# Designing a minibinder against an ArgK-like GTPase of the G3E family

A phenylalanine sits at the heart of this site, on a helix that runs alongside an exposed β-strand edge. It belongs to the target, annotated as "putative periplasmic protein kinase ArgK and related GTPases of G3E family"; the sequence here may be just one domain of that protein. Nothing has been tested at the bench: all structures and effects on binding are model predictions.

Target sequence: MINAATLEDTVRRLRLGERATLARAMTLVESSHPRHQPLSTQLLDAIMPFTGNALRLGITGTPGAGKSTFLEAFGMLLIRHGLRVAVIAVDPSSPVSGGSILGDKTRMTELSRAESAFIRPVPSSGHLGGASQRARELMLLCEAAGFDVVIVETVGVGQSETEVAGMVDCFISLQIAGGGDDLQGIKKV

Starting binder, 64 residues: MRRERRERRRIRVRSGGNGESAFEEAIELLRPNLKELLKSKNVTIKIRIDEDFVELEFISREKQ

Folding the sequences together gives this model.
């Protein structure tokens, strides 16, 4: 496990892209146990010099907007262009997080099996601010691990969307017709 | 004052199309701009899916 004595080795392995190390680092950062908080802070501080080089991308939409289907197709596009893609799924309705409008994690099977992709579900706590802060920390770990694109998938409404938009370079919002007044002005001829 | 640039692209979804086809069309609208997208900062892309069309709107903003 990660501890103060192994911190330097952990950072080294993380930067080499070792998936087991990335997963353990994420588990440490996600922990609410008081014993883990100082070490989590030390890990995040240690990786900061190796962050900032990835495209940070947010994807959102109302439940049923097809975020998982879009993300599968877009993620595979990125991978075909030779990019390493990390996905952080904060949305409780996401197939990756175990709660989904689509109801089936297998819909992202191709992306989840790709060698150049890493998918991490983040449990929703109902406190949108906390989930957004956790997503930011996990994004930093992914950047330090050498991913070229880091995607945060979130619920498309309220404070969570605003907080995520503030921490990404590009924000993609999916909307289905009839979900907003603006779409009524784009009726067919 | 904010500076925003808006660009809209729309493609008609064929009669009888389904949700999978609409997302594939959205990806095709993104593909020509992929390199620019990967360099983007402060960009929002709104993807609207209607029974008849898929529309992408690119919104670029200057730093606040």
């Amino acid at each position: 496990m990660i501890n103060a004595a192994t911190l330097e080795d952990t950072v080294r392995r993380l930067r080499l892209g070792e998936r087991a190390t990335l997963a353990r680092a994420m588990t440490l950062v996600e922990s609410s146990h008081p014993r883990h908080q100082p070490l989590s802070t030390q890990l995040l501080d240690a990786i900061m010099p190796f962050t900032g080089n990835a495209l940070r991308l947010g994807i959102t939409g109302t439940p049923g907007a097809g975020k998982s289907t879009f993300l599968e197709a877009f993620g595979m596009l990125l991978i075909r262009h030779g990019l390493r893609v990390a996905v952080i799924a904060v949305d409780p309705s996401s197939p990756v997080s175990g709660g989904s409008i689509l109801g089936d994690k297998t819909r992202m099977t191709e992306l989840s099996r790709a060698e150049s992709a890493f998918i991490r579900p983040v449990p929703s706590s109902g406190h949108l601010g906390g989930a957004s802060q956790r997503a930011r920390e996990l994004m930093l770990l992914c950047e330090a691990a050498g991913f070229d694109v880091v995607i945060v998938e979130t619920v498309g409404v309220g404070q969570s969307e605003t907080e995520v938009a503030g921490m990404v370079d590009c924000f993609i919002s999916l909307q289905i017709a009839g979900g907003g007044d603006d779409l009524q002005g784009i009726k067919k001829v | 004052m904010r500076r925003e640039r808006r660009e809209r692209r729309r493609i008609r979804v064929r009669s009888g199309g389904n949700g999978e086809s609409a997302f594939e069309e959205a990806i095709e609208l993104l593909r020509p701009n992929l390199k620019e997208l990967l360099k983007s900062k402060n960009v929002t892309i709104k993807i609207r899916i209607d029974e008849d069309f898929v529309e992408l709107e690119f919104i670029s903003r200057e730093k606040q």

The starting binder lays its first helix against that phenylalanine, target Phe70, surrounding it with binder Phe23, Ile27 and Leu30. From the binder's second helix, Leu34 meets target Leu77 and His81, Leu37 meets target Phe74 and Cys170, and Leu38 meets target Leu83. Binder Lys41 forms a salt bridge with target Asp169. Binder Asn42, Val43, Ile45, Ile47 and Ile49 then pair through backbone hydrogen bonds with the target stretch from Asp169 to Ala177.

Each mutant is made from the running best, initially the starting binder, and is compared with it.

## R31E

Basically, R31E pushes predicted binding upward. Arg31, on the binder's first helix, only grazes target Leu77 and His81, whereas glutamate settles against both and hydrogen-bonds to His81. A carboxylate is a natural partner for a histidine ring, which may account for the gain. R31E is carried forward.

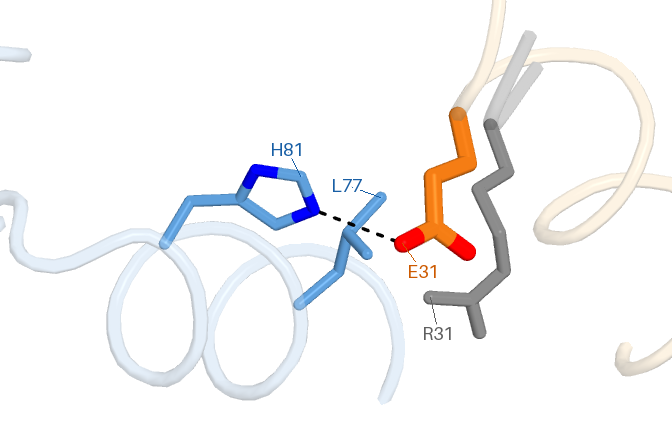
R31E beside target Leu77 and His81, with the old side chain in gray, the new one in orange and target residues in blue. These views use one predicted model apiece and draw its polar contacts as dashes; the text goes by what most predictions agree on, which may be fewer bonds.

## L37A+L38M

Introducing L37A+L38M is expected to lower binding to the target. On the binder's second helix, Ala37 loses the contact that leucine makes with target Cys170, and Met38 leaves target Leu83 for Leu55, Leu57 and Cys170. Binder Leu34 also comes away from target Leu78 and His81. The helix seems to seat differently, though neither edit can be blamed alone. Both are dropped.

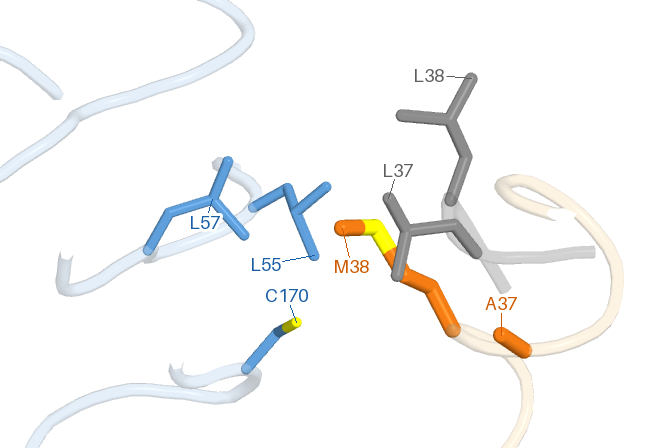
L37A+L38M with target Leu55, Leu57 and Cys170, the old binder laid onto the new pose.

## S21G

After S21G, the modelled binder holds on to the target about as tightly as the running best does. Neither serine nor glycine makes a lasting target contact from this binder loop, so removing the side chain appears to cost the interface nothing. Ser21 stays.

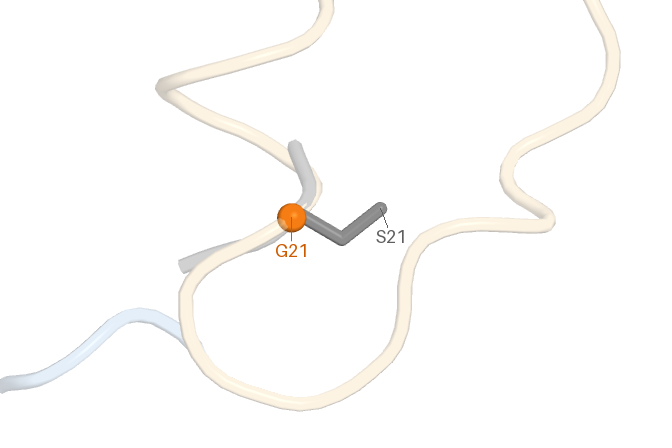
S21G, with no target residue close enough to be drawn.

## S40Y

Computationally, the binder carrying S40Y binds unfavorably compared with the running best. In the loop after the binder's second helix, serine and tyrosine alike merely brush target Leu55 and Asp169, so the contacts do not explain the loss. A bulky ring may simply suit this loop poorly. The edit is discarded.

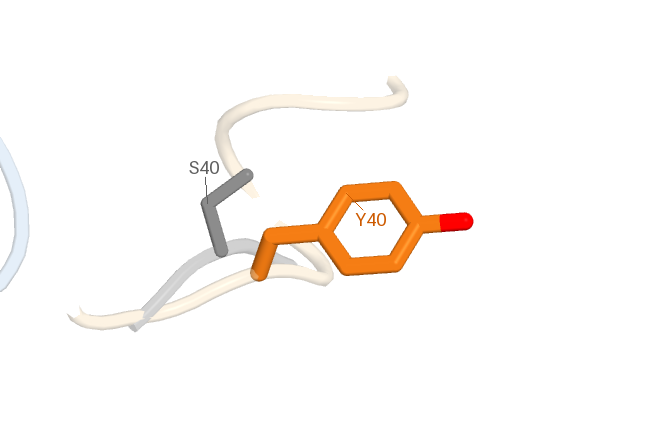
S40Y, shown without target residues because none is near enough.

## S15R

If you make S15R in this binder, predicted binding to the target goes up. Ser15, in a binder loop, has no stable partner on the target, but arginine lies against target Ile186 and hydrogen-bonds to its backbone. Binder Phe23 and Ile49 also gain contact with target Ile176. Arginine's reach and hydrogen-bond donors plausibly extend the edge of the interface. The running best becomes S15R+R31E.

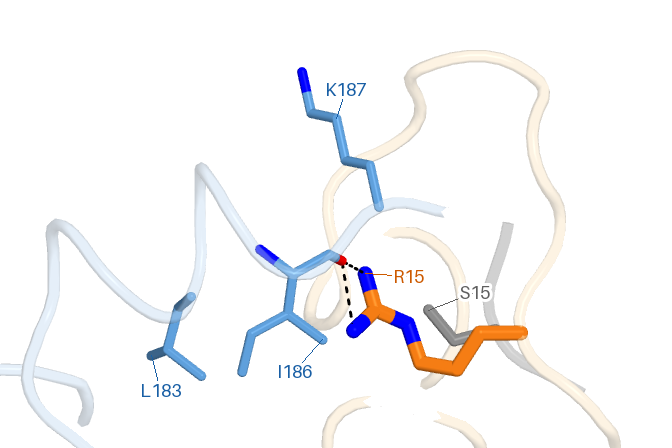
S15R with target Leu183, Ile186 and Lys187.

## D50V

Basically, D50V pushes computed binding downward. Asp50, in the loop just past the binder's pairing strand, lightly touches target Ala177 and Ile186. Valine sits more firmly on Ala177, but binder Phe23 loses target Ile176. The local gain may not repay that loss, or the removal of a charge from the loop. Asp50 is retained.

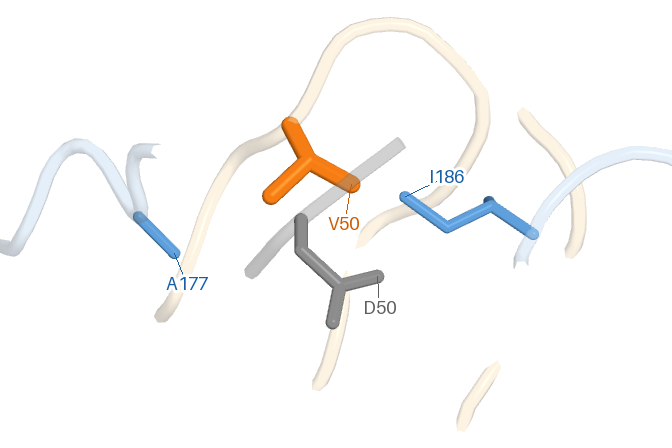
D50V with target Ala177 and Ile186.

## L34K

Introducing L34K is predicted to lower binding sharply. In the running best, Leu34 on the binder's second helix rests against target Leu78 and His81, and lysine keeps only the histidine. The likely cost is a lost hydrophobic contact, together with a charge placed where water has limited access. Leu34 stays.

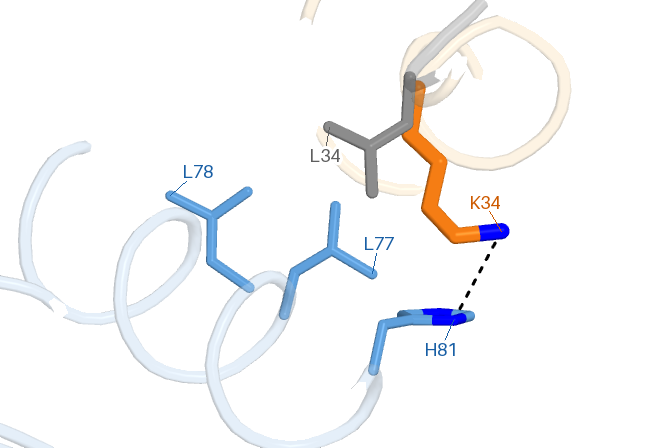
L34K with target Leu77, Leu78 and His81.

## G17Q

After G17Q, the binder is expected to hold the target about as tightly as the running best does. Gly17, in a binder loop, skims target Lys188, while glutamine finds no consistent partner. That faint contact seems to matter little, and the edit is not kept.

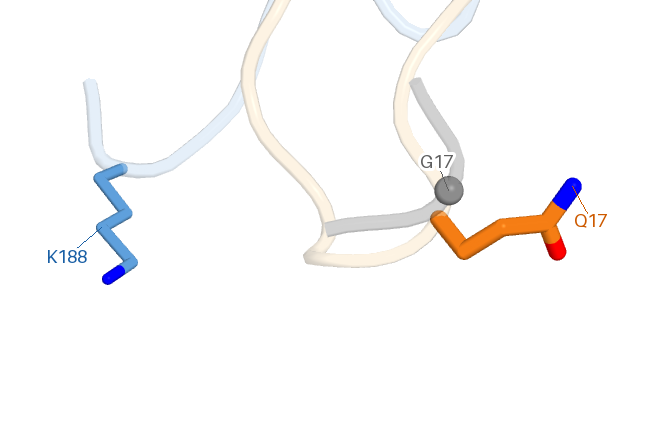
G17Q with target Lys188.

## E31R

Computationally, the binder carrying E31R binds comparably to the running best. Restoring arginine at binder position 31 keeps a contact with target Leu77 but gives up His81, hydrogen bond included. This tempers the reading of R31E: with Arg15 now present, the bond to His81 appears dispensable, and the contacts do not say why the two comparisons differ. Glu31 remains in the running best.

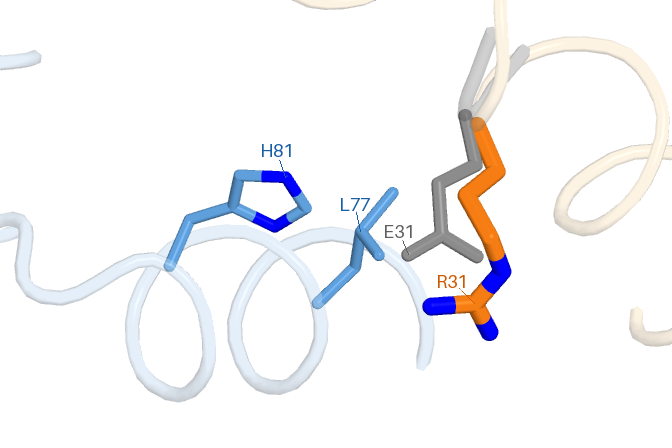
E31R with target Leu77 and His81.

## E20D+L37R

If you make E20D+L37R in this binder, modelled binding goes down. Asp20, in a binder loop, picks up a glancing contact with target Gln184 that glutamate lacks. Arg37 loses leucine's contact with target Cys170, and binder Val43 also slips off that cysteine. Nearby, binder Leu38 trades target Leu83 for Leu57 and Phe74, and binder Leu34 gains target Leu77. A charge in this nonpolar cluster is a plausible cause, but the edits are not tested separately. Neither is carried forward.

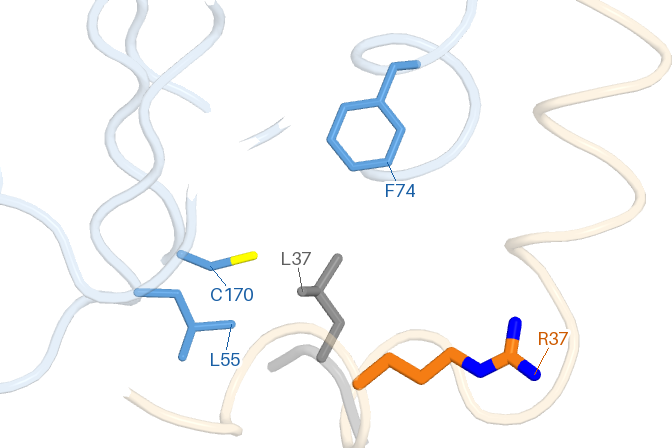
L37R with target Leu55, Phe74 and Cys170.

## G16S

Basically, G16S moves predicted binding neither up nor down. Binder Gly16 has only a fleeting contact with target Lys188, and serine makes none that persists. As at neighboring position 17, this bit of loop seems to contribute little directly. Gly16 stays.

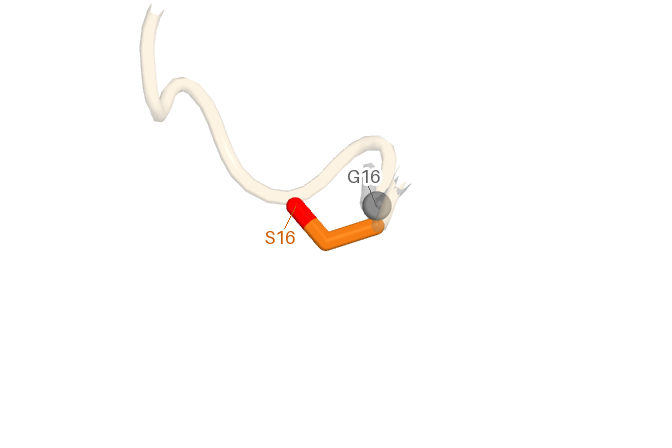
G16S, with no target residue within drawing distance.

## V43H

Introducing V43H lowers computed binding to the target. On the binder's pairing strand, histidine keeps valine's backbone hydrogen bonds to target Asp169 and Phe171 and still lies against Cys170, so the contacts leave the result unexplained. Valine is β-branched and favors strands, and a larger, more polar ring may fit less comfortably. Val43 is retained.

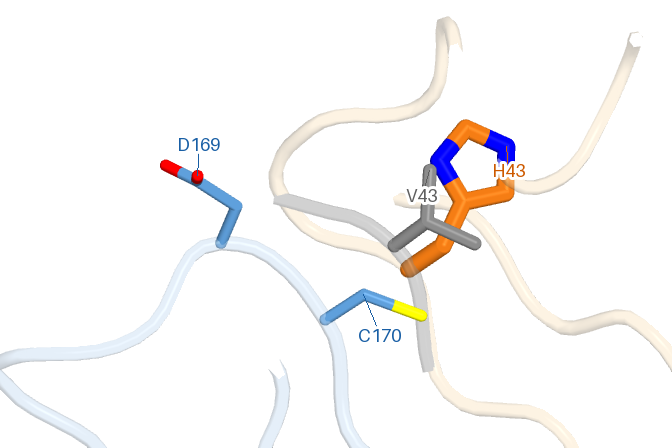
V43H with target Asp169 and Cys170.

## I27Y

After I27Y, the binder is predicted to hold the target far more loosely than the running best does. Ile27, on the binder's first helix, nestles among target Phe70, Ala73, Phe74 and Leu77. Tyrosine keeps Ala73 and Leu77 and hydrogen-bonds to target Arg80, but abandons both phenylalanines. Binder Phe23 also loses target Ile176, and binder Leu34 shifts from target Leu78 to Phe74. The ring is probably too large for this hollow, and its new polar bond does not appear to make up for the disturbed core. The edit is dropped.

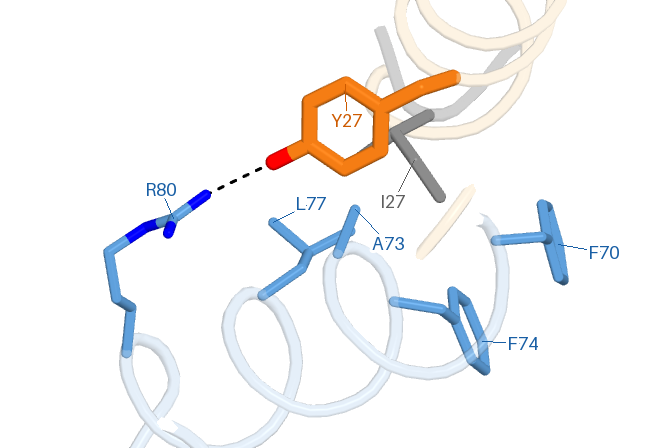
I27Y with target Phe70, Ala73, Phe74, Leu77 and Arg80.

## L34R

Computationally, the binder carrying L34R binds less favorably than the running best. Arginine stays against target His81 and adds a hydrogen bond to it, but loses target Leu78, while binder Ile49 parts from target Ile176. The setback is smaller than with lysine, perhaps owing to that bond. Both charged replacements lose Leu78, which suggests that this position needs a nonpolar side chain. Leu34 again stays.

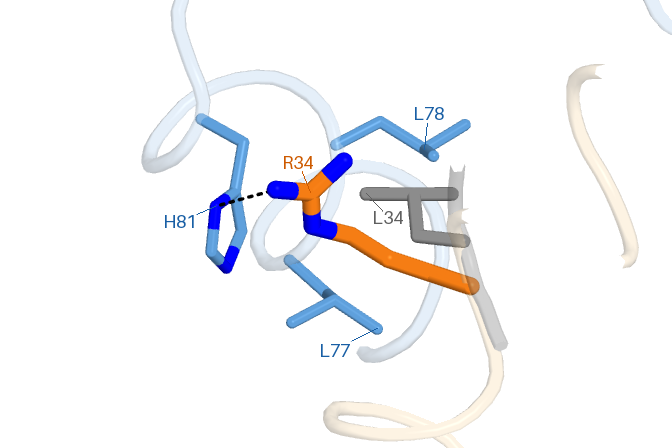
L34R with target Leu77, Leu78 and His81.

## E31L

If you make E31L in this binder, predicted binding goes down steeply. Leucine still touches target Leu77 and His81 but cannot form the hydrogen bond. Beyond it, binder Leu30 loses target Phe70, and binder Leu34 loses target Leu78 and His81. Arginine also lacks the bond and is tolerated, so the wider loosening is the likelier cause. Position 31 seems to prefer a long, charged side chain, and Glu31 is kept.

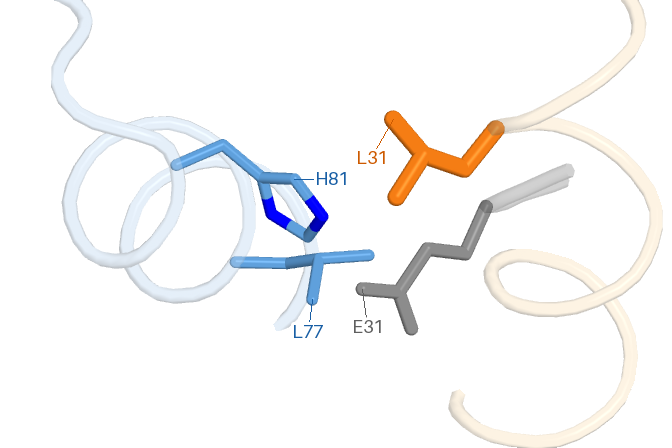
E31L with target Leu77 and His81.

## F23Y

Basically, F23Y leaves modelled binding about where it is. Phe23, on the binder's first helix, contacts target Gly66, Thr69, Phe70, Ile176 and Leu183. Tyrosine keeps all but Leu183, adds target Ala65 and Leu174, and hydrogen-bonds to the Ala65 backbone, while binder Ile49 loses target Ile176. The gains and losses apparently cancel, with either aromatic ring able to fill the space. Phe23 stays.

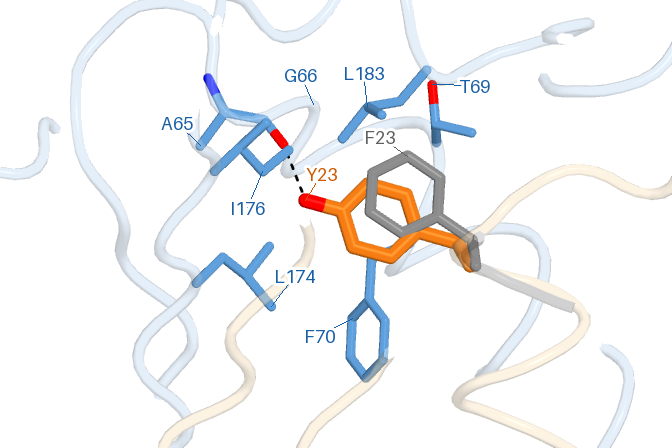
F23Y with target Ala65, Gly66, Thr69, Phe70, Leu174, Ile176 and Leu183.

## L37I+S40A

After L37I+S40A, the binder is predicted to hold the target more tightly than the running best does. Binder Leu37 rests on target Cys170, whereas isoleucine only brushes Cys170 and Leu55. At binder position 40, serine's faint contacts with target Leu55, Asp169 and Cys170 give way to alanine seated against Cys170. A small nonpolar group may suit that surface while isoleucine keeps the surroundings hydrophobic, but neither edit can take the credit alone. Both are carried forward.

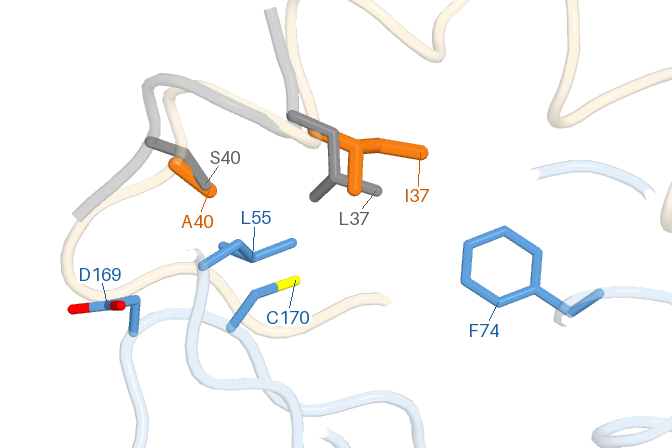
L37I+S40A with target Leu55, Phe74, Asp169 and Cys170.

## S15R+R31E+L37I+S40A

The overall best design carries S15R+R31E+L37I+S40A. It is predicted to be far better than the starting binder, and its interface is modelled with confidence.

Final binder: MRRERRERRRIRVRRGGNGESAFEEAIELLEPNLKEILKAKNVTIKIRIDEDFVELEFISREKQ

In this model, binder Arg48 also lies against target Gln175 and hydrogen-bonds to it. Binder Arg15 is not among the final interface contacts, so its earlier link to target Ile186 is an uncertain explanation for its benefit.

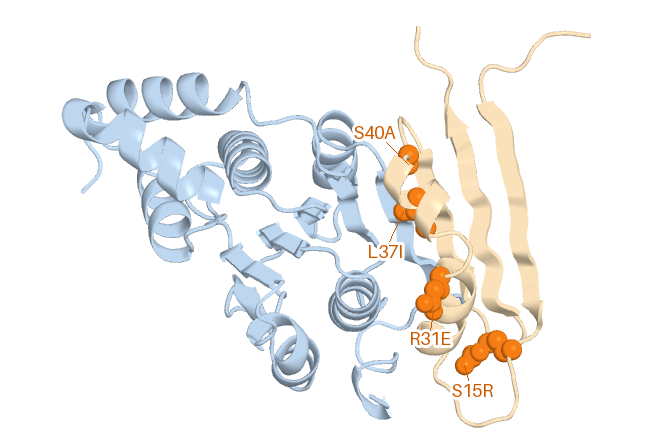
The whole final complex, with the target in pale blue, the binder in pale orange and the side chains that differ from the start as orange spheres.

## What this target wants from a binder

The predictions favor a hydrophobic helical face over target Phe70, Phe74, Leu77 and Leu78. On the binder, that means an aromatic ring at position 23, either phenylalanine or tyrosine, and aliphatic side chains such as Ile27, Leu30 and Leu34, with Leu38 reaching target Leu83. They also favor a strand paired along the target from Asp169 to Ala177, with β-branched binder Val43, Ile45 and Ile47 covering target Cys170, Ile172 and Leu174. The salt bridge from binder Lys41 to target Asp169 is present in both the starting and final designs, though no mutant tests it.

Around that core, the models favor arginine at binder position 15, glutamate at 31 with arginine tolerated, and isoleucine at 37 together with alanine at 40. The edits tried at binder loop positions 16, 17 and 21 make little difference.

The predictions weigh most heavily against tyrosine at binder position 27, lysine at 34 and leucine at 31. They also disfavor arginine at 34, tyrosine at 40, histidine at 43, valine at 50, and the paired edits that put alanine or arginine at 37. Where a mutant gains a hydrogen bond at 27 or 34 but gives up hydrophobic contact with the target helix, predicted binding falls.